Student: This site mixes acidic side chains with aromatic rings and exposed backbone. How does a binder satisfy the polar groups while covering the greasy ones?

Tutor: That is the problem posed by this UDP-3-O-[3-hydroxymyristoyl] glucosamine N-acyltransferase from Microbacteriaceae. A 68-residue minibinder meets its strands and loops mainly with helices 3 and 4. All structures and binding effects here are computed predictions, not experimental measurements.

Student: The target sequence is: MQKVYEDVESDAGEVTRYRKHGNGKGYVALKATAHATSEIVETAYVEPGAEIAAGVYIGAGSWIDRDAFVAAGAFIGSNVHIGRSASVGRSARIGSGSRIGDGVRVADGVRIPRDSVVQDDVLGEVARAA

The starting binder is: MTEEEAKEAFERIAKGDSEAVQEIIEAFEKGEISASFILEQANIYLKKAGSKGRSLIIRLGKFIKRNQ

Co-folded model of the target and the binder:
Amino acid sequence: MQKVYEDVESDAGEVTRYRKHGNGKGYVALKATAHATSEIVETAYVEPGAEIAAGVYIGAGSWIDRDAFVAAGAFIGSNVHIGRSASVGRSARIGSGSRIGDGVRVADGVRIPRDSVVQDDVLGEVARAA
Amino acid sequence: MTEEEAKEAFERIAKGDSEAVQEIIEAFEKGEISASFILEQANIYLKKAGSKGRSLIIRLGKFIKRNQ
């Protein structure tokens, strides 16, 4: 009756085991790490190998893909996809509904508007709508 | 498909009905319901789904996020 873990089958038939994060009830894979001070809102999910640093916010339904890194103080809106091995810099802000492509690096302090599709590194302080 | 019909399909998905997932995907591909609406409903129903339903909803959400 009482479940400690949630198993989710992927499109390819792989099963990922998640635990609920203590701050916000979001799903964090057993092989992911998430700092206790970061809020991961219920219905968000963090995949194996991903690392969520201190003071991060991850909004509802957001998907932090395998091996992605979200640096301290970053803000991730709702229903965002941070692609495999992507990195989000310190205090960067990713607007709700955005997609950050696999391997993409978003520099510290960068603000990505909502509903953006980001396929190339964003290395400066410029915020642009997609 | 109407938004009311989509909510009814999500009720079935939450109970583990994988055929209802395909109904949502087809409506999305035809432009009948928006990605934002689907993701909002996914977040709502994820909170009340059983084990199989949660798997289906997360997989659907990933599909929509990749394809919006």

What does the binder mutation K65A do?

Tutor: It brings a large predicted loss. The lysine, on helix 4, hydrogen-bonds to the target's Y45 and G61 backbone and lies against its W63, N79 and H81. With alanine, the binder cannot be placed reliably, which suggests that a methyl group is too little here.

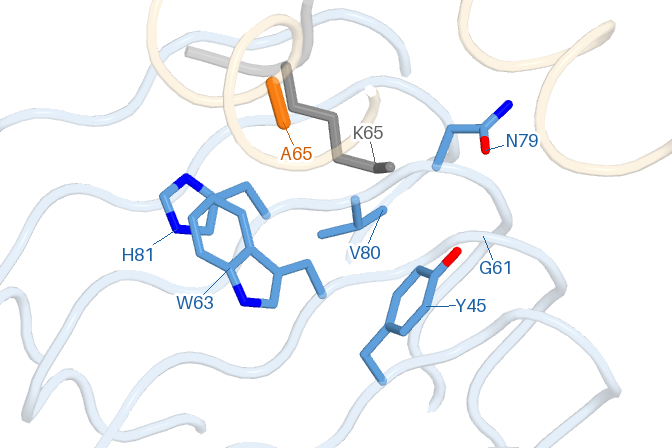
Binder mutation K65A near target Y45, G61 and W63, with the old side chain gray, the new one orange and target residues blue. Only one of the repeated predictions is pictured each time, with dashes for its possible hydrogen bonds; a bond that most other predictions lack is treated as absent in the text.

Student: What about N43H, on helix 3?

Tutor: That candidate scores far below the starting design. The asparagine hydrogen-bonds to the target's N79. Histidine is polar too, but its ring may not fit; without a trustworthy model of the complex, that is a guess.

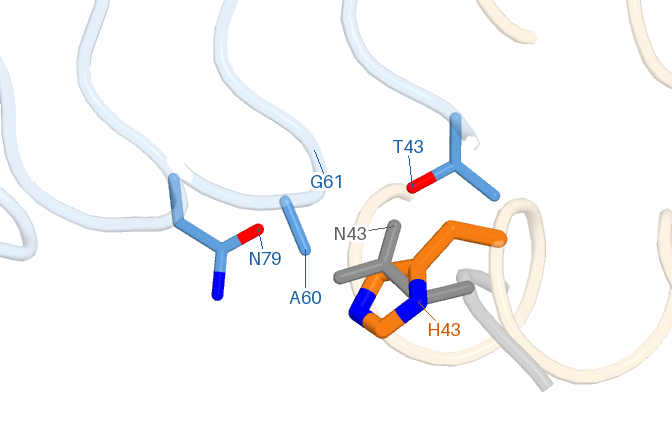
Binder mutation N43H with target T43, A60, G61 and N79.

Student: And R54N, on helix 4?

Tutor: A predicted gain, making it the running best. Arginine forms a salt bridge with the target's E6 but sits near its positively charged K3. Asparagine still touches E6, and the binder's L46 gains contact with target Y27. Relief of repulsion may outweigh the lost bridge in this setting.

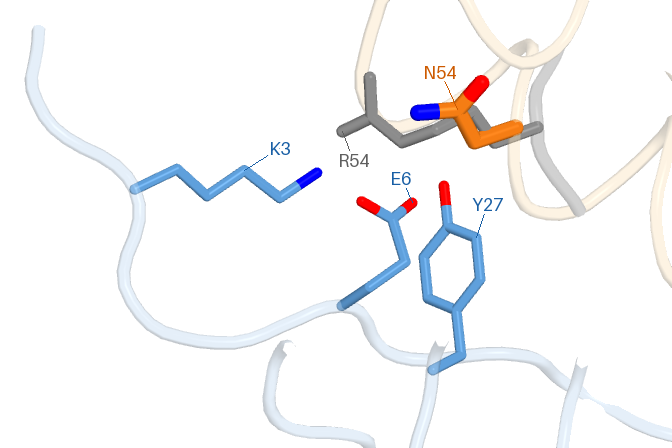
Binder mutation R54N with target K3, E6 and Y27.

Student: How does K65H fare?

Tutor: It scores far above the running best and is carried forward. Histidine gives up the hydrogen bond to target Y45, keeps the one to the G61 backbone, and adds V80 to its contacts with W63, N79 and H81. The binder's N43 now bonds to that backbone too. A compact polar ring seems to fill this spot better than a flexible chain.

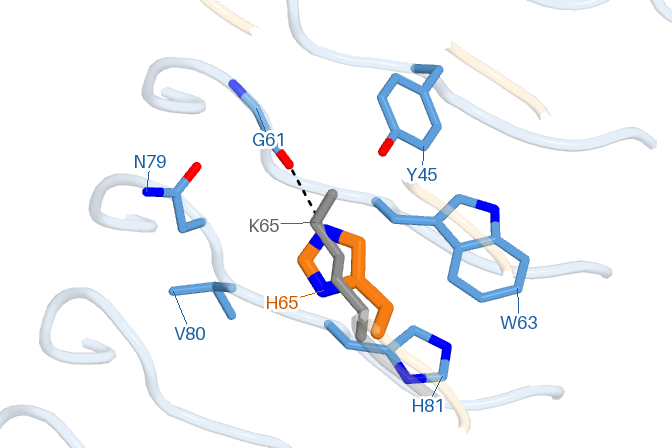
Binder mutation K65H with target G61, W63, N79, V80 and H81.

Student: What happens with L46V, on helix 3?

Tutor: The predicted loss is large. Leucine spans the target's Y27 and T43, whereas the shorter valine reaches only T43. The binder's N43 also loses its grip on target T43 and G61, and its K47 leaves target E42, so leucine may seat this whole stretch of helix.

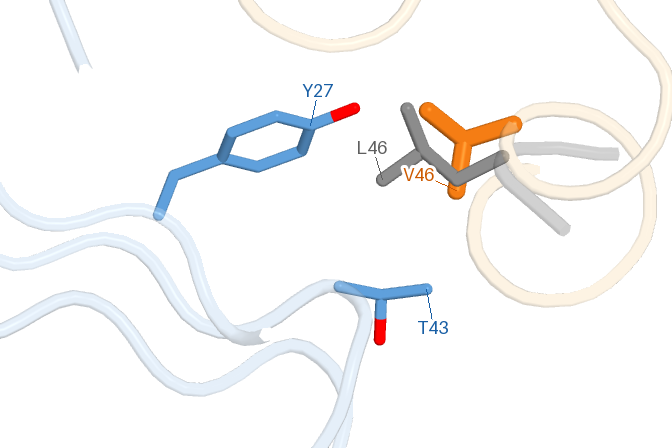
Binder mutation L46V with target Y27 and T43.

Student: And I58M, on helix 4?

Tutor: This scores below the running best. Isoleucine nestles among the target's V8, Y27 and Y45. Methionine touches these and Y18 as well, but the binder's K47 and H65 lose target E42 and V80, respectively. The extra reach may disturb the fit elsewhere.

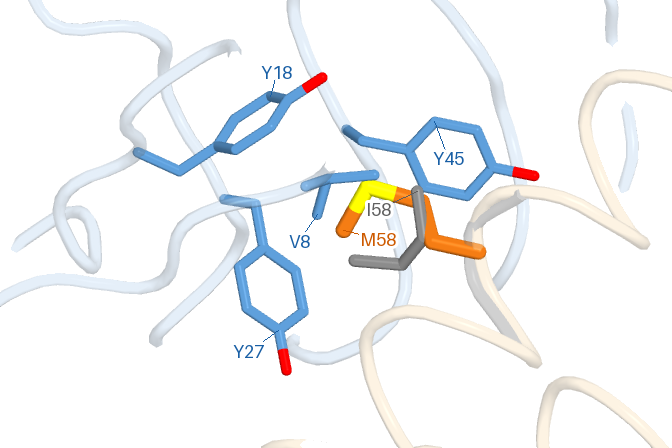
Binder mutation I58M with target V8, Y18, Y27 and Y45.

Student: What about E40D together with N54R?

Tutor: The pair gives a predicted gain and becomes the running best. On helix 3, glutamate only grazes the target's N79, while the shorter aspartate hydrogen-bonds to it. Position 54 trades asparagine's hydrogen bond to target Y27 for the restored E6 salt bridge, and the binder's S55 loses target D7 and V8. Since removing this arginine helped earlier, D40 is a tempting explanation, but neither mutation is isolated in this background.

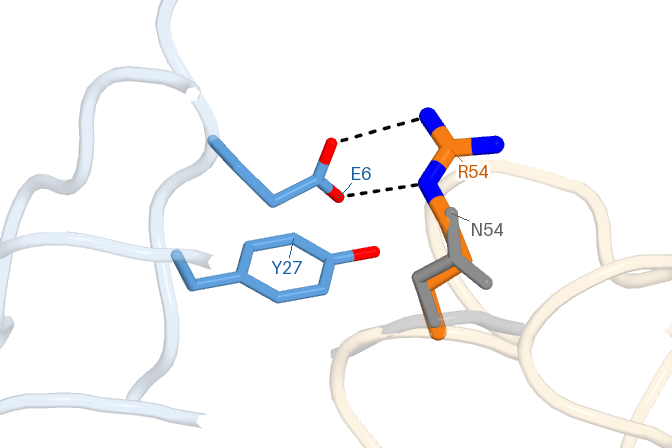
Binder mutation N54R with target E6 and Y27.

Student: How does N43M do?

Tutor: It comes with a predicted loss. Methionine still rests against the target's T43 and A60 but cannot reproduce asparagine's hydrogen bonds to N79 and the G61 backbone. The binder's R66 also loses its salt bridge to target D65. With the histidine result, this suggests that both the size and the polarity of the amide matter.

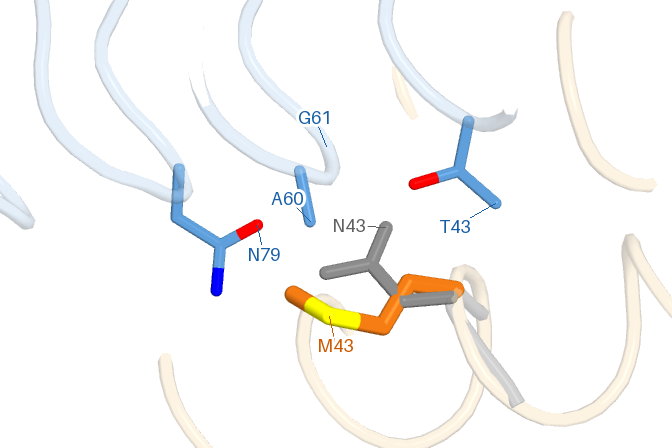
Binder mutation N43M with target T43, A60, G61 and N79.

Student: And I58L?

Tutor: It scores about level, so the running best keeps isoleucine. Leucine covers the same target V8, Y27 and Y45. The patch apparently accepts either branched shape more readily than methionine.

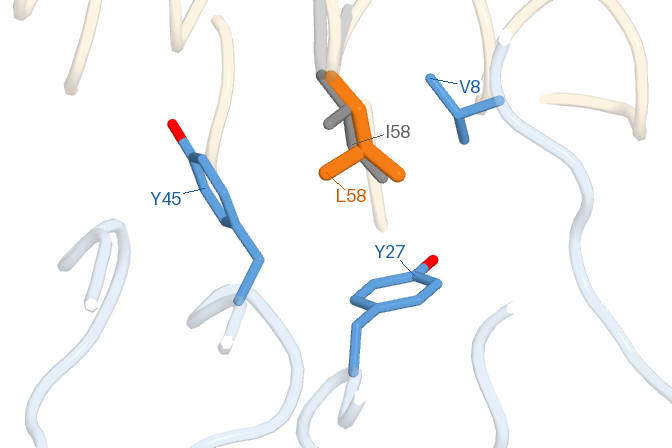
Binder mutation I58L with target V8, Y27 and Y45.

Student: What does R66I do, at the end of helix 4?

Tutor: There is essentially no predicted change, and it is not kept. Arginine lies against the target's W63 and H81 and forms salt bridges with D65 and D102, but is also near the positive R84. Isoleucine retains only W63, while the binder's N43 gains a hydrogen bond to target T43. Perhaps attraction and repulsion roughly cancel, leaving coverage of the tryptophan as the useful part.

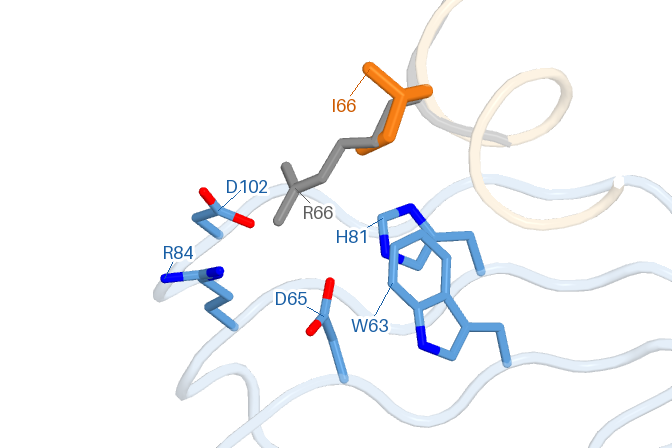
Binder mutation R66I with target W63, D65, H81, R84 and D102.

Student: And I58L combined with R66H?

Tutor: That candidate scores below the running best. Leucine keeps position 58's contacts, but histidine drops arginine's salt bridges and scarcely reaches target W63. Since I58L alone is neutral, suspicion falls on H66 or the combination. Poor coverage of W63 would explain the contrast with R66I.

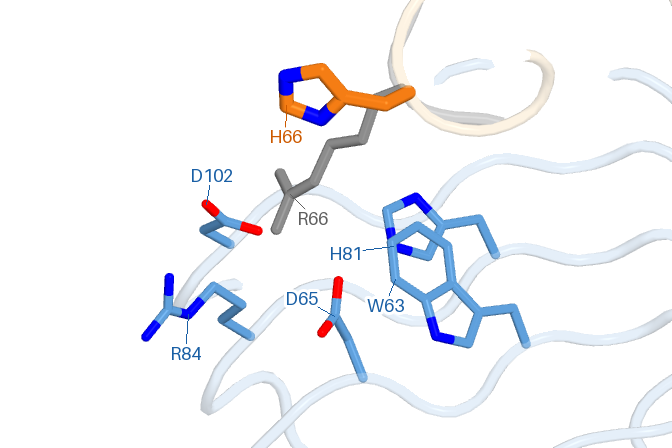
Binder mutation R66H with target W63, D65, H81, R84 and D102.

Student: What about R59Q, on helix 4?

Tutor: The prediction hardly moves, and arginine stays. It runs along the target's V8, E9 and S10, bonding to the E9 backbone and pairing with D11. Glutamine makes only glancing contact, though the binder's S55 picks up V8. The contacts do not explain why so much can go at so little cost.

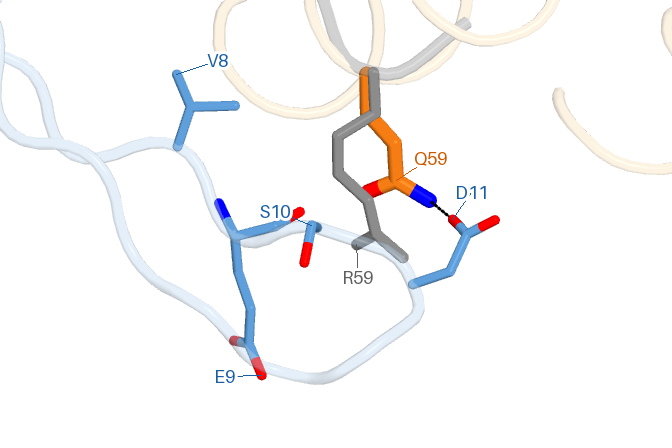
Binder mutation R59Q with target V8, E9, S10 and D11.

Student: How do N43V and K62N fare together?

Tutor: They produce a large predicted loss. Valine touches target T43 and A60 but lacks the hydrogen bonds to G61 and N79. On helix 4, lysine lies across the target's Y45 and W63, hydrogen-bonds to Y18 and pairs with E47; asparagine keeps only W63. Either mutation could be costly, and their shares cannot be separated.

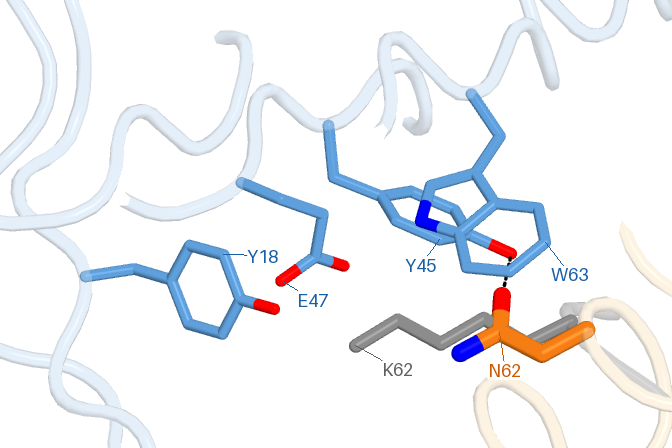
Binder mutation K62N with target Y18, Y45, E47 and W63.

Student: And H65F?

Tutor: Phenylalanine scores below histidine. It touches the same target W63, N79, V80 and H81 but cannot hydrogen-bond to the G61 backbone, and the binder's N43 loses its bond there too. Ring contact and hydrogen bonding both seem to count: lysine lacks the ring, phenylalanine the donor, and alanine both.

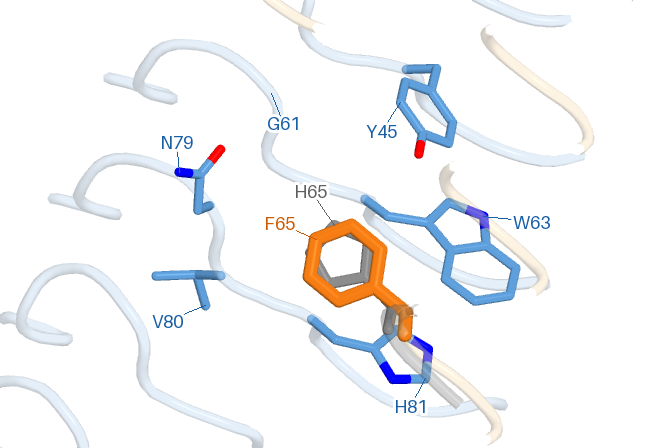
Binder mutation H65F with target G61, W63, N79, V80 and H81.

Student: What about L46A with R66S?

Tutor: The pair falls far below the running best in the prediction. Alanine loses target Y27 and only brushes T43, while serine loses the salt bridges and most contact with W63. New hydrogen bonds elsewhere, including binder R54 to target Y27, evidently do not compensate. This candidate cannot tell us which mutation matters more.

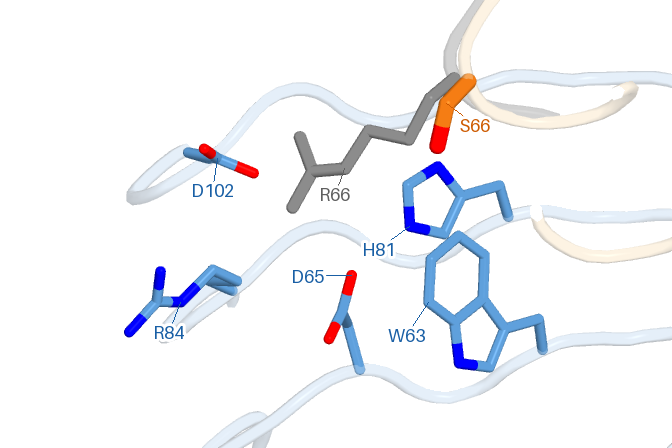
Binder mutation R66S with target W63, D65, H81, R84 and D102.

Student: And L46A alone?

Tutor: Also a large predicted loss, so R66S is not needed to explain the previous one. Alanine again leaves target Y27 and nearly loses T43, and the binder's H65 slips from target V80. As with valine, the likely cause is too little hydrophobic reach.

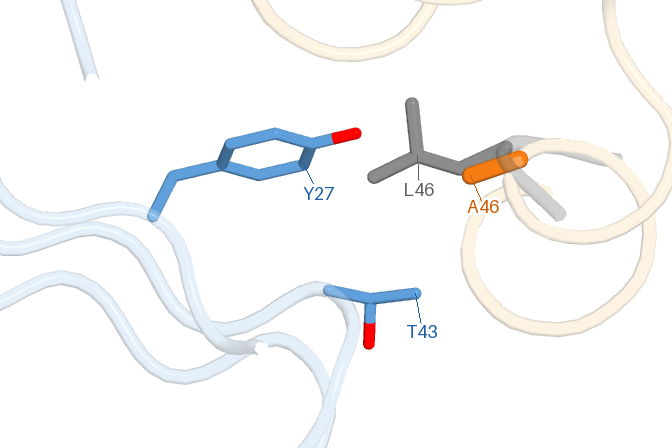
Binder mutation L46A with target Y27 and T43.

Student: Which design comes out best overall?

Tutor: The one from the E40D and N54R candidate. It scores far above the start, with a confidently predicted interface. Because position 54 returns to arginine, its net mutations are E40D and K65H.

Its sequence is: MTEEEAKEAFERIAKGDSEAVQEIIEAFEKGEISASFILDQANIYLKKAGSKGRSLIIRLGKFIHRNQ

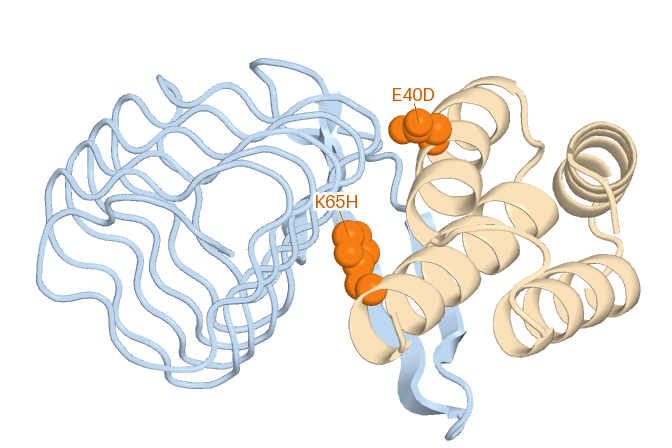
The final complex, with the target pale blue, the binder pale orange and side chains that differ from the start as orange spheres.

Student: So what does this target want from a binder?

Tutor: The predictions favor hydrogen bonds around the target's G61 and N79, beside well-fitted hydrophobic contacts. On the binder, that means histidine at 65, asparagine at 43 and possibly aspartate at 40. They favor leucine at 46, reaching target Y27, and isoleucine or leucine at 58, among target V8, Y27 and Y45. Lysine at 62 is worth keeping, though it is never changed alone.

Salt bridges appear more negotiable. Binder position 59 tolerates glutamine, 54 seems to depend on context, and 66 accepts arginine or isoleucine, both of which cover target W63. The predictions argue against shortening L46, putting methionine at 58, replacing N43 with bulkier or nonpolar side chains, and removing the hydrogen-bond donor at 65.